# Shaping a minibinder against PaaD

The target is PaaD, a phenylacetic acid degradation protein from Micromonosporaceae, and the sequence used may be one domain of it. Its binding site combines helices, strands and neighbouring loops.

Target sequence: MTAVVDPTCEALGIELEQVGAGRARLRMPATAQMANLHGTVHGGYLFLLADAAFAYACNSQGALAVAHSAQISFLRAAAVGDQLVAEAVQVERHGRSGVYDVTVTRHTGEVIAVFRGNTIFFATSS

Starting minibinder, 66 residues: HLTLEEEAREVFGENADRAIRFVREVHARQGFDYSDAKAIRVFELARELQVYSAPHLVALINEVNN

Here is the predicted structure of the unmutated complex.
């Protein structure tokens, strides 16, 4: 597993498990600093994890990508102690546009959130 | 004529060693042959294009190896 270099991801314990071919898988432990007083992980951390997986997936094929828009649906609460996995996959790439789906699951298999991101790609050689 | 460490420091400052390790690890995970020359080229491109995030480094690694 590869530790991410970005300070925010490093501070949250996000690890890069797989990246390439329009896919990425990241893991993040749910810690007390991420949760409310009842131990429920704030949705912003789930968005951040999914967004990071999206960013790696869309940049995994040689062209530079930036996010255009994204949306998340929160399906289940995550709790302190959960091992959260975000898996991003390319849905479609056409011209300068790309669509990626991210599923956030906890270690035991339940789907916590689903995310869709839309990218714009830029050429690196001009 | 910058060395690998000098080039990484120009782009990432105190994060240079982590950036070098990340470039090596991504090469290994993607099955690319690593060399310091490739890593130098990645950092030169990062500086020229002014892209500095870890996902953007993955894009540049793929560009250099394709």
């Amino acid at each position: 597993m590869t530790a991410v270099v970005d300070p925010t991801c490093e501070a949250l314990g996000i690890e890069l498990e797989q990246v390439g071919a329009g896919r990425a898988r990241l893991r993040m432990p749910a810690t007390a600093q991420m949760a409310n007083l009842h131990g429920t992980v704030h949705g912003g951390y789930l968005f951040l994890l999914a967004d990071a997986a999206f960013a790696y997936a869309c940049n995994s094929q040689g062209a530079l990508a930036v996010a255009h828009s994204a949306q998340i649906s929160f399906l289940r609460a995550a709790a302190v102690g959960d091992q959260l996995v975000a898996e991003a996959v390319q849905v479609e790439r056409h011209g300068r546009s790309g669509v990626y789906d991210v599923t956030v699951t906890r270690h035991t298999g339940e789907v916590i959130a689903v995310f869709r991101g839309n990218t714009i790609f830029f050429a690196t050689s001009s | 004529h910058l060395t690998l460490e000098e080039e990484a420091r120009e782009v990432f400052g105190e994060n240079a060693d982590r950036a070098i390790r990340f470039v090596r690890e991504v090469h290994a995970r993607q099955g690319f042959d690593y060399s310091d020359a490739k890593a130098i080229r990645v950092f030169e491109l990062a500086r020229e294009l002014q892209v500095y995030s870890a996902p953007h480094l993955v894009a540049l690694i793929n560009e250099v190896n394709n």

All structures and outcomes below are computed predictions, unverified by measurement.

## 1. What does R29->T + L60->T do?

Binder R29, in helix 2, hydrogen-bonds to target T2 and the backbone of M1 and E17. Binder L60, in helix 4, grazes target L64 and T124. The modelled interface deteriorates sharply, leaving no reliable binding pose. Either mutation could be responsible.

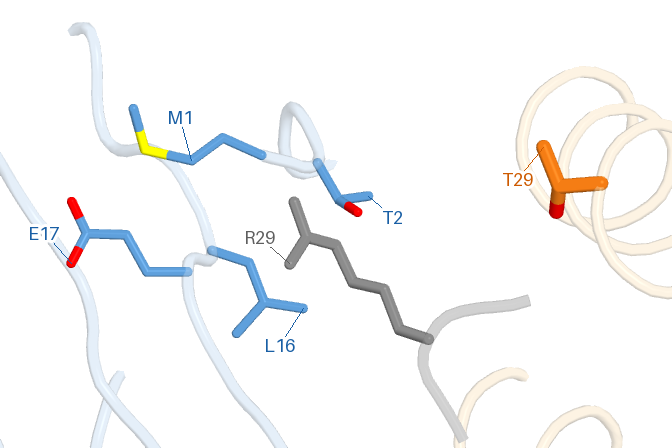
R29->T overlaid on the earlier pose, with the old side chain gray, the new one orange and target M1, T2, L16 and E17 blue. In every panel, a dashed line is a polar contact in that particular model; the text goes by what most predictions agree on, which may be fewer bonds.

## 2. How does N62->Y fare?

Binder N62, in helix 4, brushes the target's S60–G62 loop. The mutation is predicted to be neutral. Tyrosine rests against target S60 and Q61, but binder F22 loses contact with target Y56, perhaps offsetting the gain.

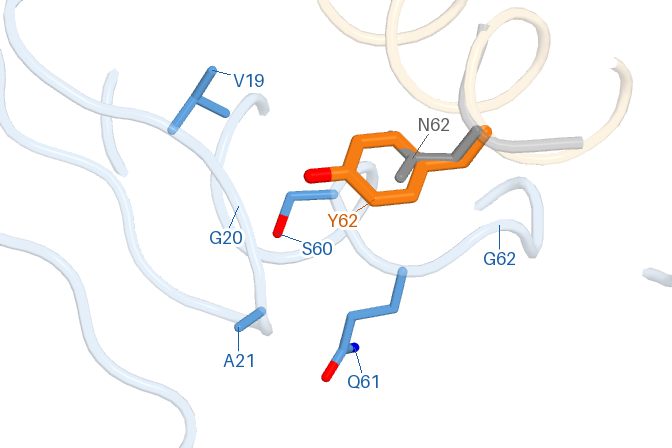
N62->Y beside target S60, Q61 and G62.

## 3. What about R29->T alone?

This candidate replaces only the arginine that bonds to target M1, T2 and E17. Computed binding is about unchanged, although threonine makes no lasting contact. Those hydrogen bonds appear dispensable, which implicates L60->T, alone or in combination, in the first candidate's decline.

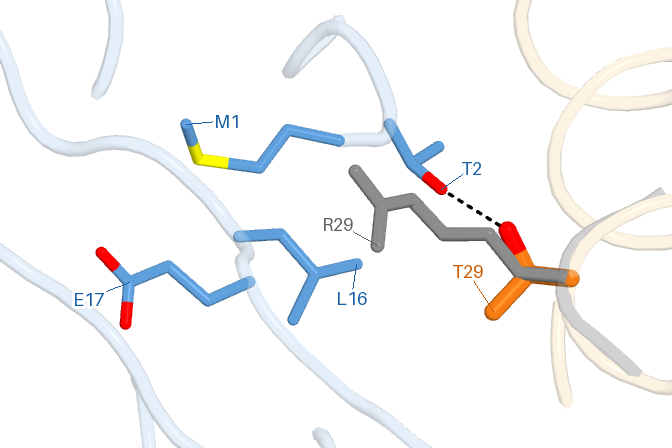
R29->T with target M1, T2, L16 and E17.

## 4. Does R18->N make a difference?

Binder R18, in helix 2, forms a salt bridge with target E10. The mutation is predicted to be tolerated. Asparagine only skims target V5, so the bridge seems to add little. The starting sequence remains the best design so far.

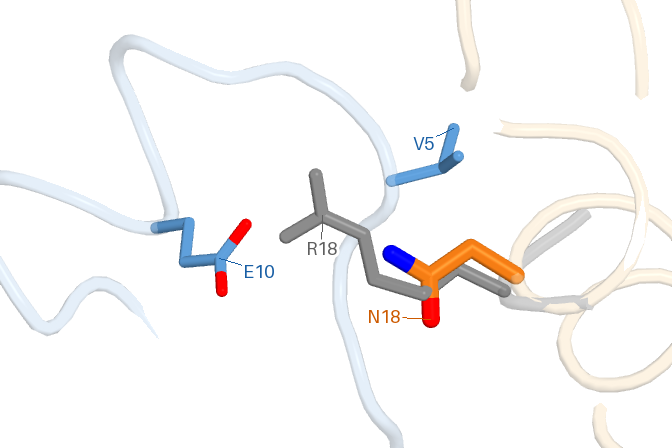
R18->N with target V5 and E10.

## 5. What follows from A54->P?

Binder A54, early in helix 4, touches target Y56 and hydrogen-bonds through its backbone to target D6. The modelled interface improves, and the mutation is carried forward. Proline lies against target V5, D6 and Y56, while the hydrogen bond and several contacts with target T2 disappear. Its ring probably adds useful packing and may stiffen the start of the helix.

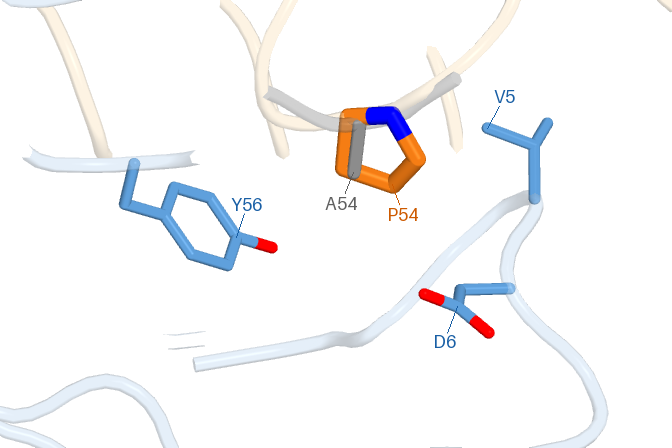
A54->P with target V5, D6 and Y56.

## 6. What happens with R18->E?

Binder R18 now touches target V4 as well as pairing with E10. Computed binding goes down steeply. Glutamate hardly reaches target A3 and V4. Since asparagine is tolerated here, repulsion from target E10 is a likelier cause than the missing bridge.

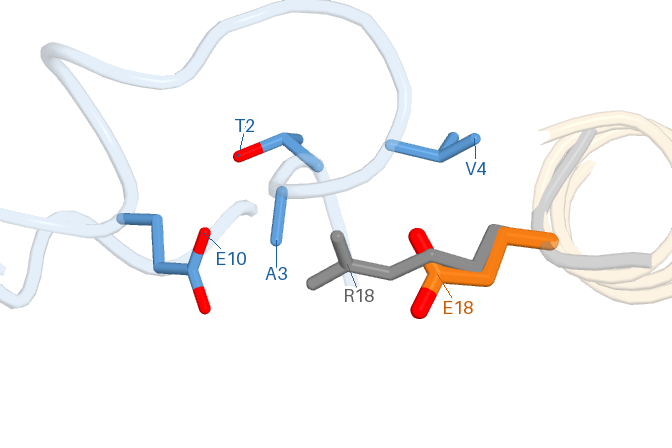
R18->E with target A3, V4 and E10.

## 7. How does V58->L + N66->H compare?

Binder V58, in helix 4, sits against target Y56 and S60, while the binder's terminal N66 grazes target G62. The pair is expected to reduce affinity. Leucine meets target V19, N59 and S60 but leaves Y56, and histidine finds no steady partner. Leucine may fit poorly, though its effect is not isolated.

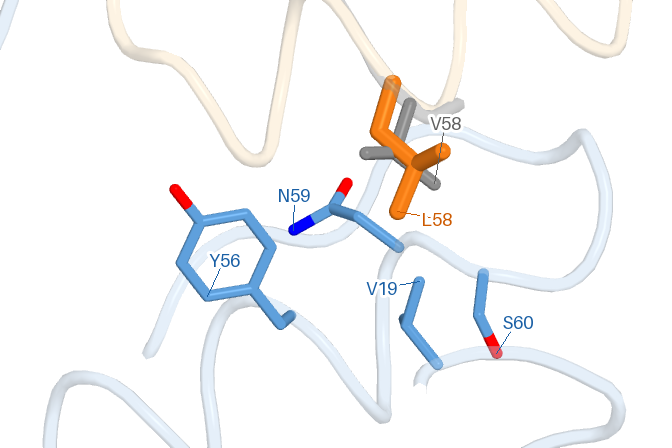
V58->L among target V19, Y56, N59 and S60.

## 8. What is the effect of H56->I?

Binder H56, in helix 4, leans on target L64 and hydrogen-bonds to the backbone of target A65. The mutation is predicted to be severely damaging, and no dependable pose emerges. Isoleucine's side chain cannot make that bond, and its branched shape may be a poor substitute for a flat ring.

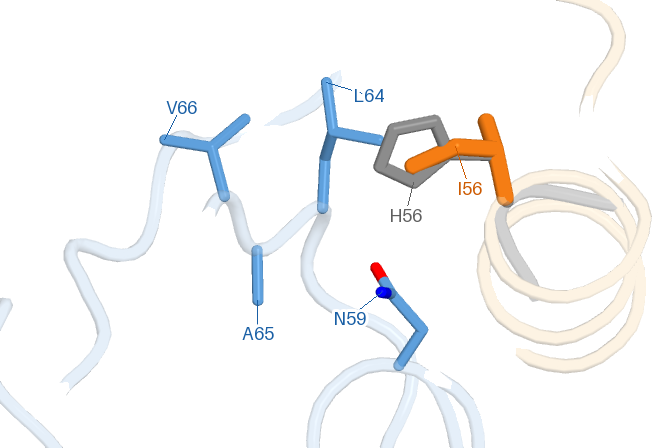
H56->I with target N59, L64, A65 and V66.

## 9. Does N62->T change anything?

Binder N62 lightly touches target N59 through G62. Computed binding stays about level. Threonine settles against target Q61 and G62, but as with tyrosine, closer contact with this loop seems to offer little.

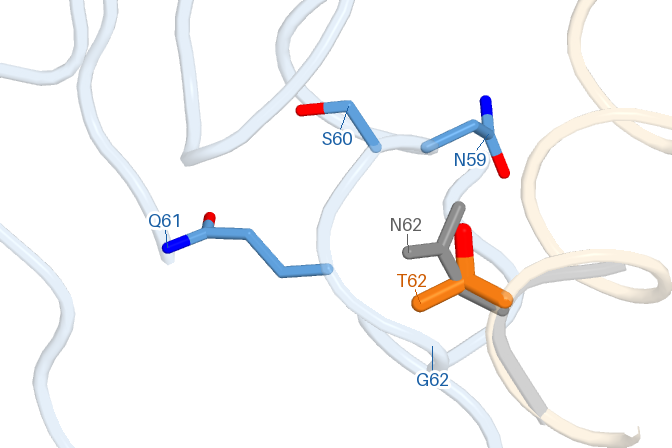
N62->T beside target N59, S60, Q61 and G62.

## 10. What comes of F22->H + E63->L?

Binder F22, in helix 2, brushes target T2 and Y56. Binder E63, in helix 4, touches and hydrogen-bonds to target T124. The modelled interface deteriorates. Histidine contacts target V5 and Y56, leucine touches T124 without the bond, and binder P55 loses target N59. Either loss might matter, and neither mutation can be singled out.

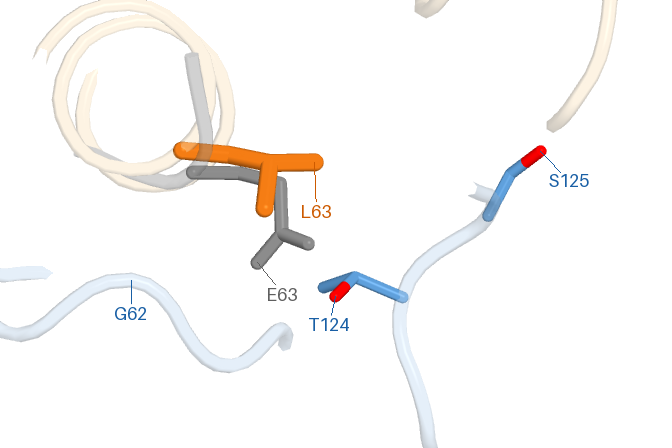
E63->L with target G62, T124 and S125.

## 11. How does R18->K fare?

Binder R18 contacts target V4 and E10. The swap is predicted to be neutral. Lysine preserves both the packing and the salt bridge, as might be expected of another long, positive side chain.

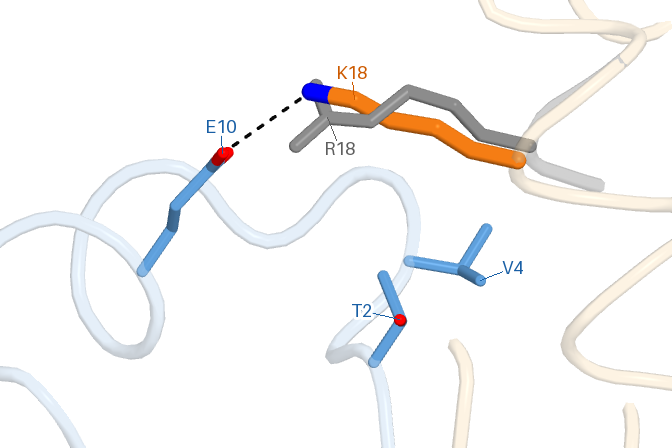
R18->K with target T2, V4 and E10.

## 12. What does E25->I + P54->V do?

Binder E25, in helix 2, rests on target M1, and binder P54 on target V5, D6 and Y56. Computed binding goes down. Isoleucine touches target T2, valine keeps proline's partners, and binder P55 loses target N59. Proline's rigidity may be missed, but isoleucine could also contribute.

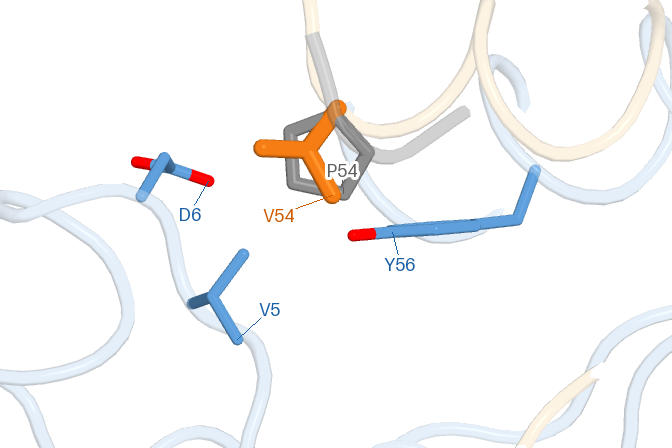
P54->V with target V5, D6 and Y56.

## 13. What happens with V58->A?

Binder V58 lies against target Y56 and S60. The mutation is predicted to be strongly deleterious, and the binder can no longer be placed with confidence. Alanine probably leaves a gap. Together with the leucine candidate, this suggests a space suited to valine's size and shape.

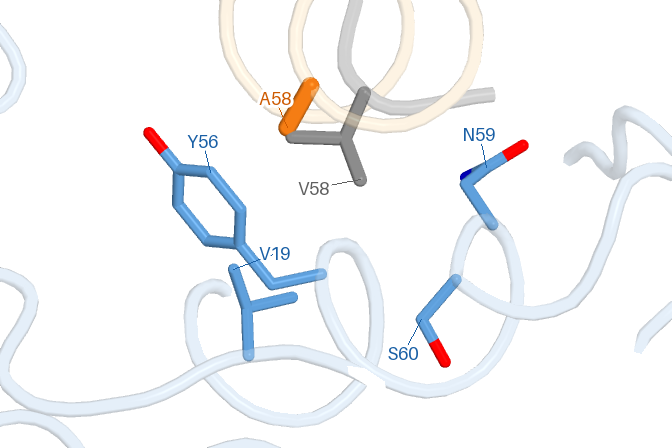
V58->A among target V19, Y56, N59 and S60.

## 14. How does E25->I + P54->H compare?

Binder E25 touches target M1, while binder P54 covers target V5, D6 and Y56. The pair is expected to reduce affinity. Histidine retains those three partners, and isoleucine just grazes target V4. The contacts offer no clear explanation, and because both proline replacements come with E25->I, the cause stays unresolved.

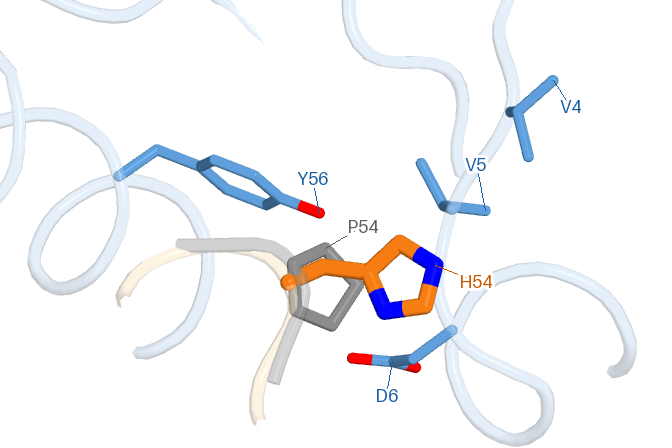
P54->H with target V4, V5, D6 and Y56.

## 15. What is the effect of V26->A?

Binder V26, in helix 2, contacts target M1. The modelled interface deteriorates greatly, with no trustworthy pose. That contact alone hardly explains the drop, so valine may also support the binder's own fold.

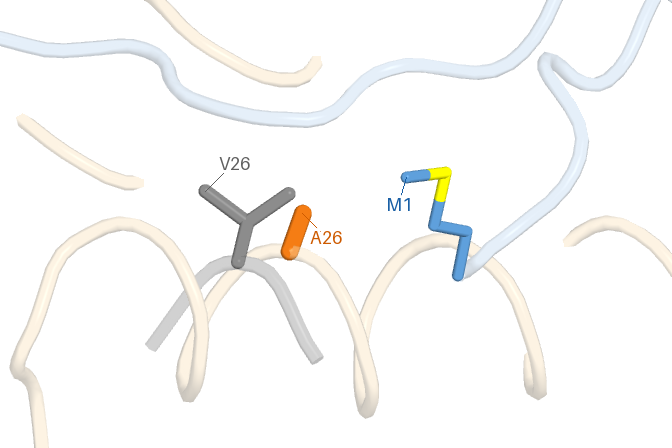
V26->A with target M1.

## 16. What comes of E25->Y + E63->R?

Binder E25 rests on target M1, and binder E63 hydrogen-bonds to target T124. The pair is predicted to be beneficial and joins A54->P in the best design so far. Tyrosine spreads over target M1, T2 and L16 and hydrogen-bonds to the L16 backbone. Arginine trades target T124 for a bond to the G62 backbone, and binder Q30 gains contact with target V19. Both side chains may help by reaching exposed backbone groups, but their contributions cannot be separated.

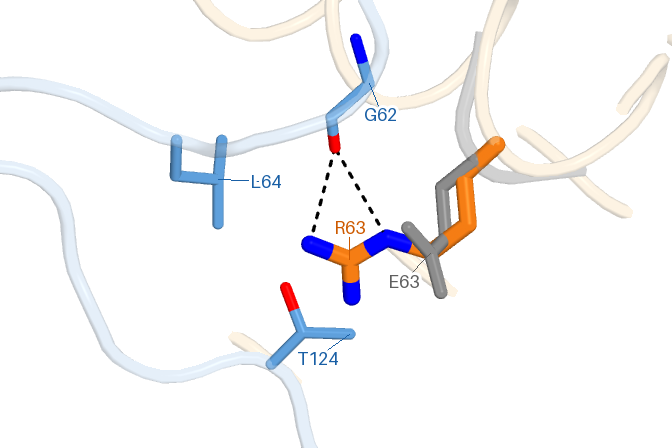
E63->R with target G62, L64 and T124.

## 17. What does R29->I do?

Binder R29 now hydrogen-bonds to the backbone of target E17. Computed binding goes up, and the mutation is kept. Isoleucine nestles against L16, Q18 and V19 on the target's strand. It probably supplies nonpolar packing that the smaller threonine does not, although threonine is tested only in the starting design.

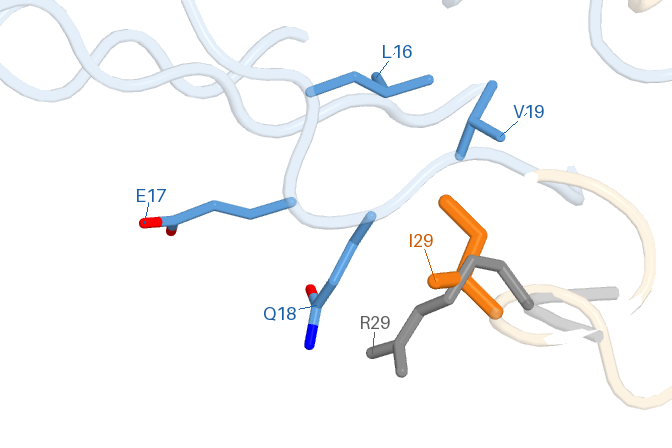
R29->I with target L16, E17, Q18 and V19.

## Which design comes out best?

The best design carries E25->Y + R29->I + A54->P + E63->R. Its interface is confidently modelled, and its predicted binding is far better than at the start.

Final sequence: HLTLEEEAREVFGENADRAIRFVRYVHAIQGFDYSDAKAIRVFELARELQVYSPPHLVALINRVNN

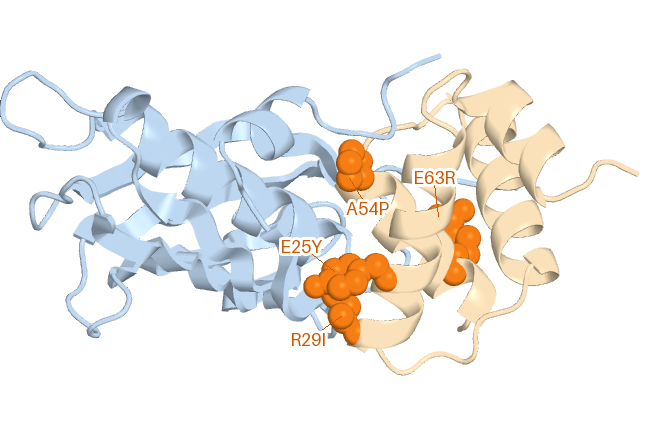
The final complex, with the target pale blue, the binder pale orange and side chains that differ from the start as orange spheres.

## What does this target want from a binder?

The predictions favor a snug fit between binder helix 4 and the surface around target Y56, N59 and L64. On the binder, that means proline at 54, valine at 58 and histidine at 56, which bonds to the target's A65 backbone. Binder P55 and A59 also sit in this patch but are never varied.

Along the target's L16–V19 strand, they favor nonpolar isoleucine at binder position 29. Binder Y25 and R63, each bonding to target backbone, are favored as a pair. Binder position 18 accepts arginine, lysine or asparagine, and 62 accepts asparagine, threonine or tyrosine.

The predictions argue against a negative charge facing target E10, isoleucine at binder position 56, and shrinking binder V26 or V58 to alanine. Less directly, they also favor keeping leucine at binder position 60.